# Designing a minibinder for a Rhodococcus DUF4873 protein

The target is a DUF4873 domain-containing protein from Rhodococcus.

Target sequence: MSDFSADTGEDHGEPDGYSGRALVTVGAHPTLALDVQLVGHFEPISGRYLWQGRVRKLAESMPDGVRVGPGAELEIETPEGSGIATVSSIDLWGSHMIEGRSGRPFAAMEDTEGLL

Starting binder: AEEAFRRLEKIFLALIEEAKDDEEAENIMFMFYVYFNRILRLVPSNSEEARRLRRRYRRAKNKLIEIVLEKRRRQ

This is the structural model for those sequences.
Amino acid sequence: MSDFSADTGEDHGEPDGYSGRALVTVGAHPTLALDVQLVGHFEPISGRYLWQGRVRKLAESMPDGVRVGPGAELEIETPEGSGIATVSSIDLWGSHMIEGRSGRPFAAMEDTEGLL
Amino acid sequence: AEEAFRRLEKIFLALIEEAKDDEEAENIMFMFYVYFNRILRLVPSNSEEARRLRRRYRRAKNKLIEIVLEKRRRQ
Repeated sequence: MSDFSADTGEDHGEPDGYSGRALVTVGAHPTLALDVQLVGHFEPISGRYLWQGRVRKLAESMPDGVRVGPGAELEIETPEGSGIATVSSIDLWGSHMIEGRSGRPFAAMEDTEGLL
Repeated sequence: AEEAFRRLEKIFLALIEEAKDDEEAENIMFMFYVYFNRILRLVPSNSEEARRLRRRYRRAKNKLIEIVLEKRRRQ
């Protein structure tokens, strides 16, 4: 439960998403096990499921000299599914903010929670 | 969308000022990114309004970051 002590003014706290370890792959580099937080929602106008997230400690987990910046494409695999995202920015804490480009990598790829 | 963003910015400025520690500020900044992107999807992707929203978001993000950095100095 994410509690900021003040309502952010809107529907927040929907159950869609994934928080935990995921396999993250950047191009041909070795796959990394990193902590991620993914959130998603259905957008009625487009009829698409949209998702965003953050990937922790990606920079320090890459080999020396490898830089992952905005525009980089990531493959994300969780126990619930897989997807592709693009890095949009890096926050003050070094986490990579990502925007989903594919179907959601959680509960969407299998006949499980994705039906909820 | 402009109105929704103004409300979002006002709320998040208050939230970041009241953050108890750096971890809370980190989570606030992540949610600001998430909610901004939801607002941005309400406008055509190559529109003048989308460009204005991105500029406003960048400025607001920098304001929030400055507050976080100031709080770090006082610890």

Every structure and change in binding described here is a computer prediction, not an experimental observation.

## Tyr33Asp

The starting binder is our template, the design to beat. On its helix 2, Tyr33 rests against the target's Gln52, Ser88 and Met97, and hydrogen-bonds to Ser88 and the Ile98 backbone. What happens with aspartate here?

Result: The mutant ranks far worse, and no reliable binding position emerges. Aspartate probably cannot fill the ring's space, and its charge would be costly to bury.

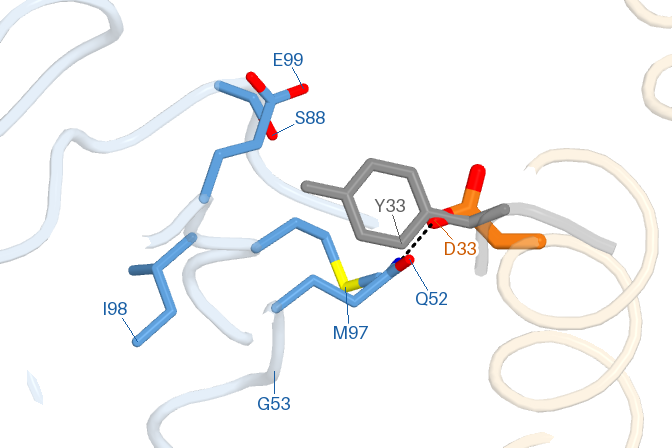
Tyr33Asp, with the old side chain gray, the new one orange, and target residues including Gln52, Ser88 and Met97 blue. Here and below, any dashes link polar atoms that lie close in one sampled model; the text follows the consensus of the predictions, so the two can differ.

## Glu26Trp, Met29Ile and Val68Phe

Glu26 and Met29 on helix 2 and Val68 on helix 3 all touch the target's Trp93. Val68 also meets target Leu92, while Glu26 forms salt bridges with target Arg54 and Arg56. How does a more hydrophobic trio fare?

Result: It comes out far behind in the prediction, with no convincing placement. Lost salt bridges are a plausible cause, though this mutant cannot separate the swaps.

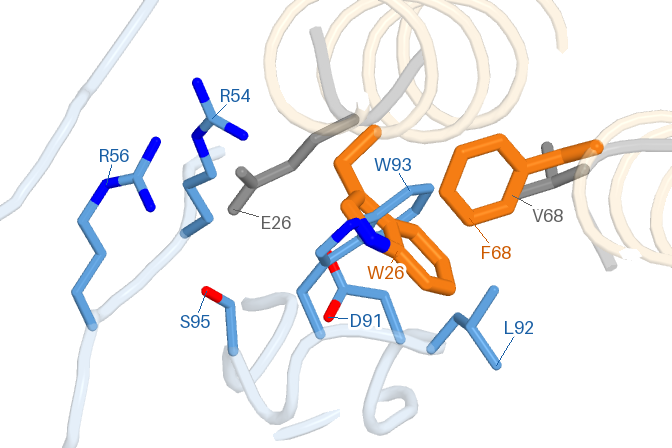
Glu26Trp and Val68Phe, overlaid on the template's pose, near target Arg54, Arg56, Leu92 and Trp93.

## Leu15Met and Tyr33Asn

Leu15 on helix 1 only grazes the target's Phe4, whereas Tyr33 both packs and hydrogen-bonds against the target's strands. What do methionine and a small, neutral amide make of these sites?

Result: The pair underperforms badly in silico. The binder shifts, and Met15 makes no lasting contact. Asn33 touches target Met97, and both it and binder Asn37 hydrogen-bond to target Gln52. These bonds may be poor compensation for a ring, although Leu15Met could share the blame.

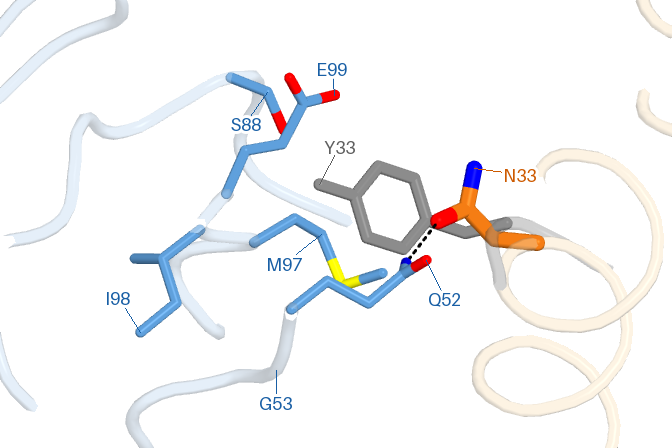
Tyr33Asn beside target Gln52, Ser88 and Met97.

## Asp22Glu

Asp22 on helix 2 lies against the target's Trp93 and hydrogen-bonds to it. Does lengthening this acid by one carbon matter?

Result: The swap is predicted to be harmless but no real gain, so the template stays. Glu22 keeps the hydrogen bond without the packing. Elsewhere, the backbone of binder Glu26 gains a hydrogen bond to target Arg54, while binder Arg72 leaves target Leu92. These changes may cancel.

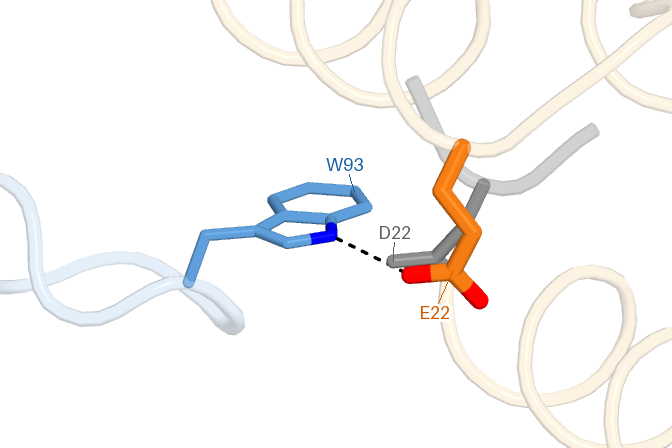
Asp22Glu next to target Trp93.

## Leu15Ser

The binder's Leu15 merely brushes target Phe4. What follows when it alone becomes a small, polar serine?

Result: This mutant ranks worse. Ser15 has no stable contact with the target, but so faint a loss hardly explains the outcome. Leucine may help support the binder's own helices.

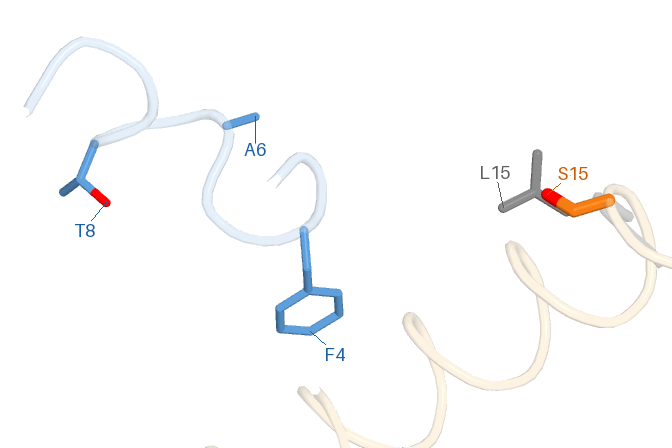
Leu15Ser with target Phe4, Ala6 and Thr8.

## Glu26Phe

Binder Glu26 pairs with the target's Arg54 and Arg56 and touches Trp93, but also sits near the like charge of Asp91. Is an uncharged ring a good trade?

Result: The swap is predicted to be very harmful, leaving the binder without a well-defined position. The salt bridges apparently outweigh any repulsion from Asp91.

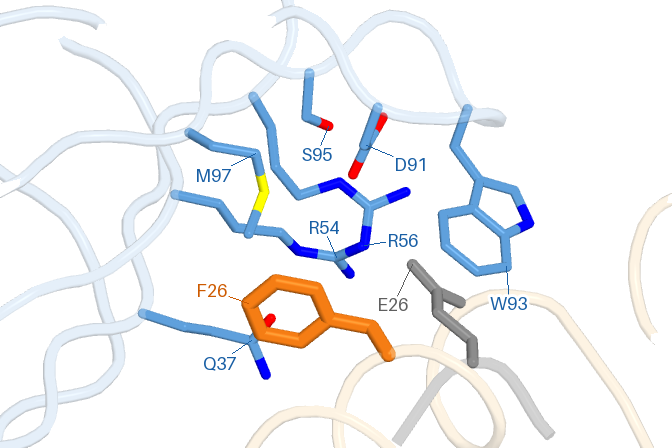
Glu26Phe among target Arg54, Arg56, Asp91 and Trp93.

## Ala25Lys and Asn27Met

On helix 2, Ala25 sits against the target's Trp93, and Asn27 hydrogen-bonds to target Arg54. What do longer side chains do here?

Result: The mutant falls far behind in the prediction, and its placement is uncertain. Lysine may crowd Trp93, and methionine cannot reproduce the amide's hydrogen bonding, but neither effect is isolated.

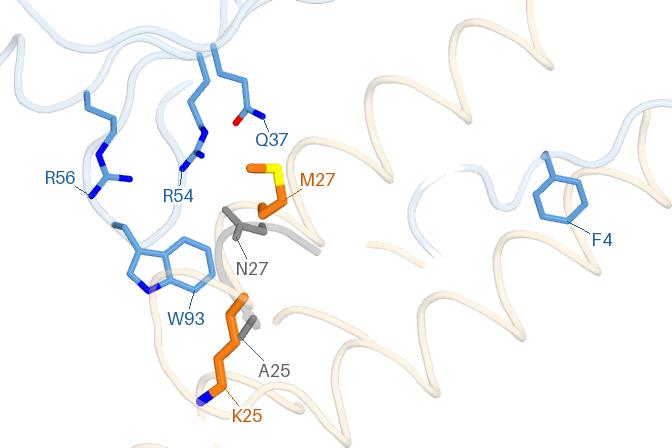
Ala25Lys and Asn27Met near target Arg54, Arg56 and Trp93.

## Leu15Trp, Arg41Phe and Val68Trp

Arg41 on helix 2 forms a salt bridge with the target's Glu43, touches Leu50 and lies near positively charged Arg48. Binder Leu15 skims target Phe4, and binder Val68 meets target Leu92 and Trp93. How do three aromatics compare?

Result: They underperform in silico. The binder shifts, with Phe41 against Glu43, Arg48 and Leu50, and Trp15 finding no steady partner. Trp68 retains Trp93, but both it and binder Arg72 lose Leu92. Added bulk may disturb the fit, though no single swap can be blamed.

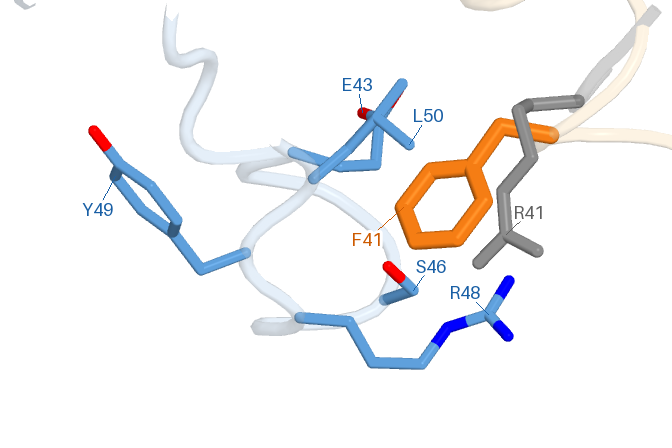
Arg41Phe beside target Glu43, Arg48 and Leu50.

## Leu15Trp, Asp22Tyr and Asn27Met

In the template, Asp22 and Asn27 hydrogen-bond to target Trp93 and Arg54 respectively, and Leu15 just reaches target Phe4. Can larger, more hydrophobic residues take over?

Result: This combination ranks far worse and yields no trustworthy complex. Removing both polar contacts could be responsible, but so could the tryptophan.

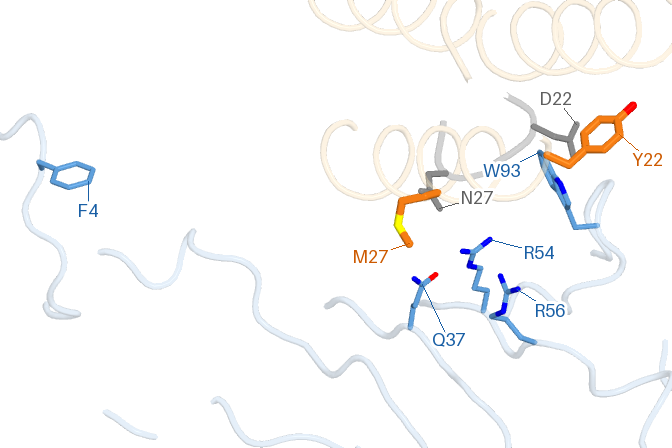
Asp22Tyr and Asn27Met with target Arg54, Arg56 and Trp93.

## Leu15Ile, Asp22Glu and Met29Arg

Binder Asp22 and Met29 both lean on the target's Trp93, while Leu15 lies at the fringe by target Phe4. What comes of combining two conservative swaps with a new positive charge?

Result: Together they are predicted to be very harmful, and the binder cannot be placed reliably. Asp22Glu is tolerated alone, so suspicion falls on the others. Arg29 may suit the packing around Trp93 poorly.

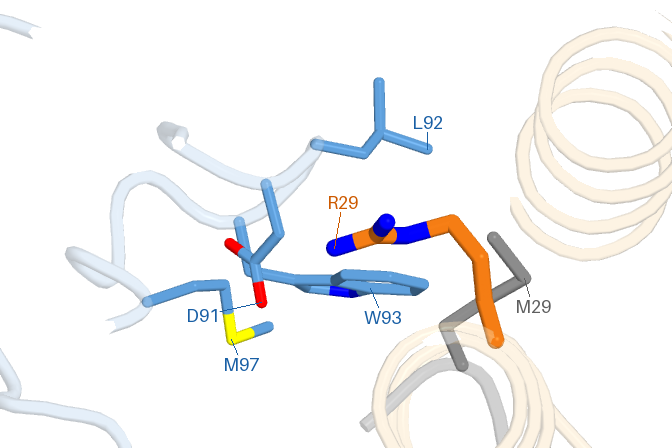
Met29Arg, overlaid on the template's pose, near target Asp91, Leu92, Trp93 and Met97.

## Glu18Ala, Tyr33Phe and Arg41Gly

Glu18 on helix 1 has no regular target partner. Binder Tyr33 hydrogen-bonds to target Ser88 and the Ile98 backbone, and binder Arg41 pairs with target Glu43 near Arg48. What if all three are trimmed?

Result: The mutant comes out ahead in the prediction and becomes the template. Phe33 lacks the hydrogen bonds but nestles against target Gln52, Ser88, Met97, Ile98 and Glu99. Neither Ala18 nor Gly41 keeps up any contact. The ring at 33 seems more important than the hydroxyl, and relief of repulsion from Arg48 may help, but credit belongs to the set.

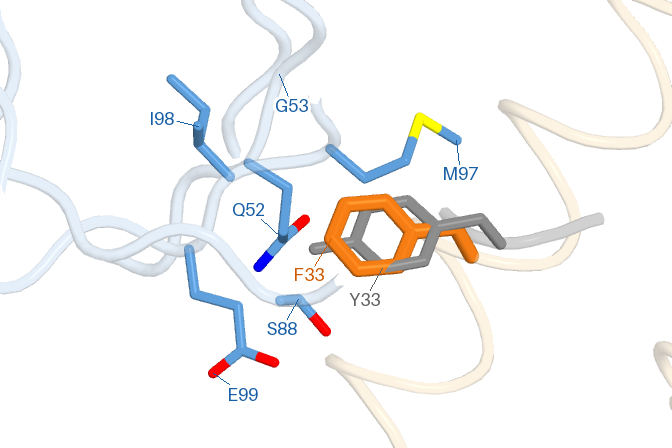
Tyr33Phe among target Gln52, Ser88, Met97, Ile98 and Glu99.

## Gly41His

The new template's Gly41, within helix 2, has no side chain and no lasting contact with the target. What does histidine change?

Result: It outperforms glycine in silico and is carried forward. His41 touches target Leu50, probably restoring packing without arginine's full charge. Replacing flexible glycine may also steady the helix.

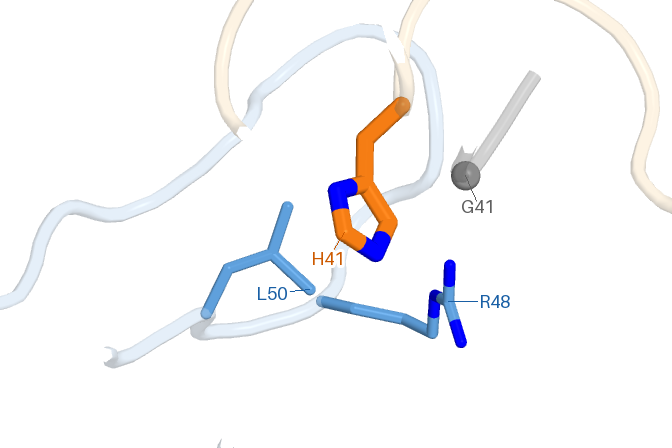
Gly41His beside target Arg48 and Leu50.

## Leu8Phe and Leu69Asn

Leu8 on helix 1 does not engage the target, while Leu69 on helix 3 rests on target Leu92. How does the binder respond when one turns aromatic and the other polar?

Result: It ranks worse. Phe8 remains unengaged, and Asn69 scarcely reaches Leu92. Lost hydrophobic contact is a likely reason, though Phe8 might also disturb the binder's fold.

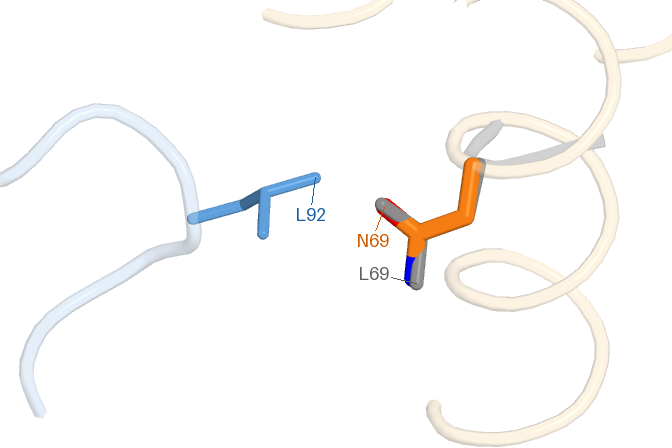
Leu69Asn next to target Leu92.

## Asn46Gly

Asn46 occupies a binder loop and has no consistent target contact. Does extra flexibility there make a difference?

Result: The mutant comes out about level in the prediction, and the template keeps Asn46. Glycine finds no partner either, which presumably explains the indifference.

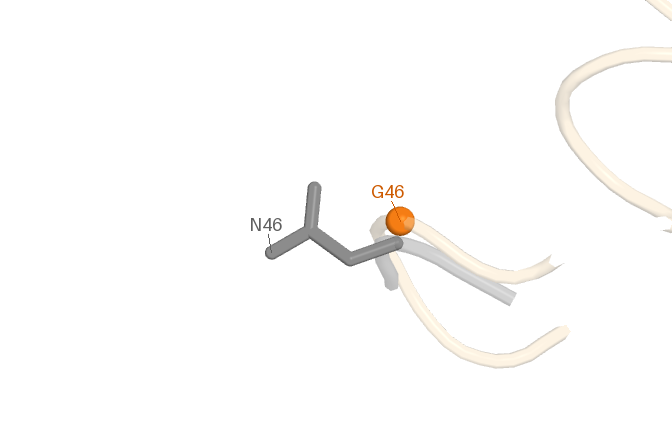
Asn46Gly, with no target residue close enough to draw.

## Glu26Thr, Val34Asp and Leu69Phe

Binder Glu26 bridges to target Arg54 and Arg56, Val34 on helix 2 touches target Val39, and binder Leu69 meets target Leu92. What happens when one acid is removed, another added and the leucine enlarged?

Result: The mutant underperforms severely in silico, with no dependable binding arrangement. Threonine cannot form the salt bridges, and aspartate is a poor match for Val39. Either could contribute, as could Phe69.

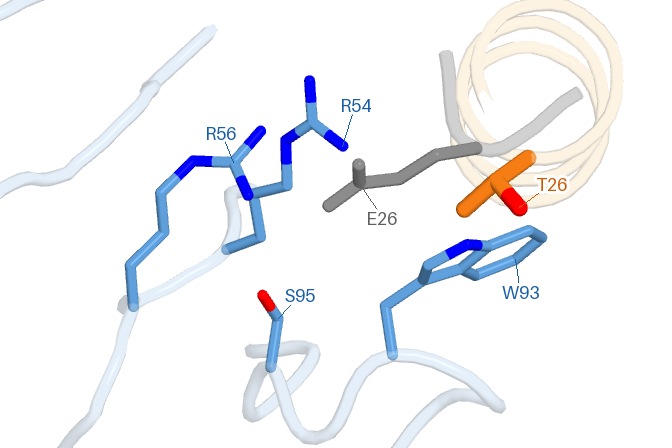
Glu26Thr, overlaid on the template's pose, near target Arg54, Arg56 and Trp93.

## Asn37Val and Arg58Glu

Asn37 on helix 2 lies against the target's Gln52 and Glu99, whereas Arg58 on helix 3 has no steady target partner. How does a valine fare alongside a charge reversal?

Result: The pair is predicted to be helpful, and both swaps enter the template. Val37 touches the same residues and Glu58 stays out of contact, so the contacts do not explain the gain. Snugger packing or altered overall charge might.

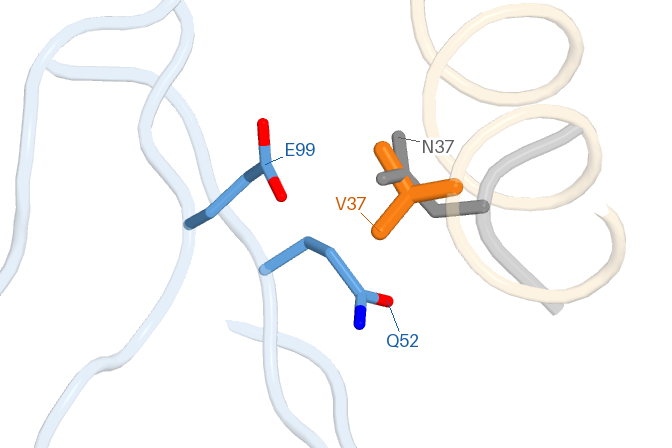
Asn37Val beside target Gln52 and Glu99.

## Glu26Met, Phe30Tyr and Arg38Glu

Along helix 2, Glu26 pairs with target Arg54 and Arg56, and Phe30 covers target Gln37, Val39, Gly53, Arg54 and Met97. Binder Arg38 touches and hydrogen-bonds to the target's His41. What do a neutral chain, an added hydroxyl and a reversed charge bring?

Result: The mutant ranks far worse, and its position on the target is unresolved. Losing Glu26 may suffice to explain this, so we learn little about the other two swaps.

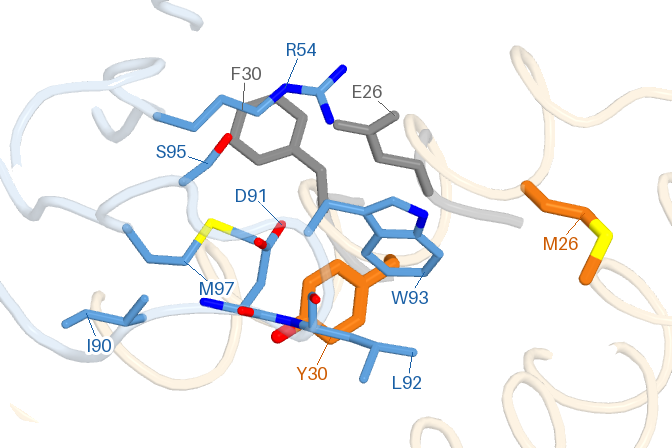
Glu26Met and Phe30Tyr, overlaid on the template's pose, near target Arg54, Asp91, Trp93 and Met97.

## Glu26Lys

Binder Glu26 has target neighbours of both charges, its partners Arg54 and Arg56 and the nearby Asp91. How does a positive residue do among them?

Result: Lysine comes out far behind in the prediction, with no credible docking, and the template stands. It probably turns attraction to the arginines into repulsion.

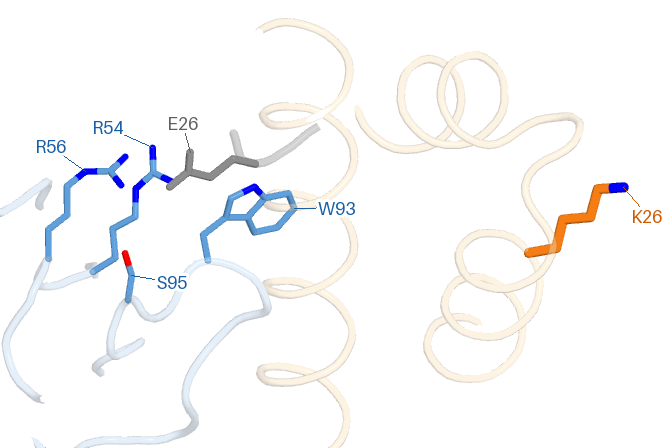
Glu26Lys, overlaid on the template's pose, near target Arg54, Arg56 and Trp93.

## Glu18Ala, Tyr33Phe, Asn37Val, Arg41His and Arg58Glu together

The best design carries these five swaps. It ranks far better than the starting binder, and its interface is predicted with confidence.

Final binder: AEEAFRRLEKIFLALIEAAKDDEEAENIMFMFFVYFVRILHLVPSNSEEARRLRRRYERAKNKLIEIVLEKRRRQ

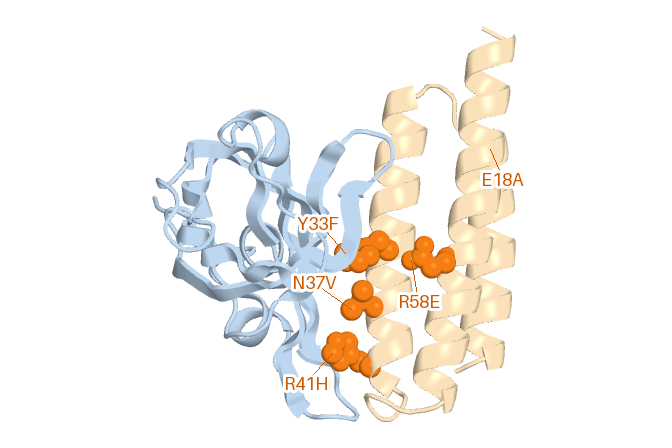
The whole final complex, with the target pale blue, the binder pale orange and side chains that differ from the start as orange spheres.

## What does this target want from a binder?

The predictions favor a helix laid against the target's strands, with glutamate at binder position 26 facing target Arg54 and Arg56. Every mutant lacking that acid ranks far worse. They also favor an aromatic ring at binder position 33, against target Gln52, Ser88 and Met97, where a hydroxyl appears dispensable.

At binder position 41, histidine reaches target Leu50 and is preferred to glycine, and the best design manages without a salt bridge there. It also packs Phe30, Val34 and Val37 against the strands and keeps hydrogen bonds from Asn27 and Arg38, although none of these five is tested alone.

The target's loop residues Leu92 and Trp93 appear to want mostly nonpolar partners, supplied by binder Ala25, Met29, Val68 and Leu69, with Arg72 also resting on Leu92. At binder position 22, either acid can hydrogen-bond to Trp93.

The predictions argue against removing or reversing the binder's charge at 26, putting a small polar residue at 33, or replacing Leu15 with serine despite its marginal contact. More tentatively, since the evidence comes from combined swaps, they discourage adding bulk, positive charge or polarity to the nonpolar patch facing the target's Leu92 and Trp93.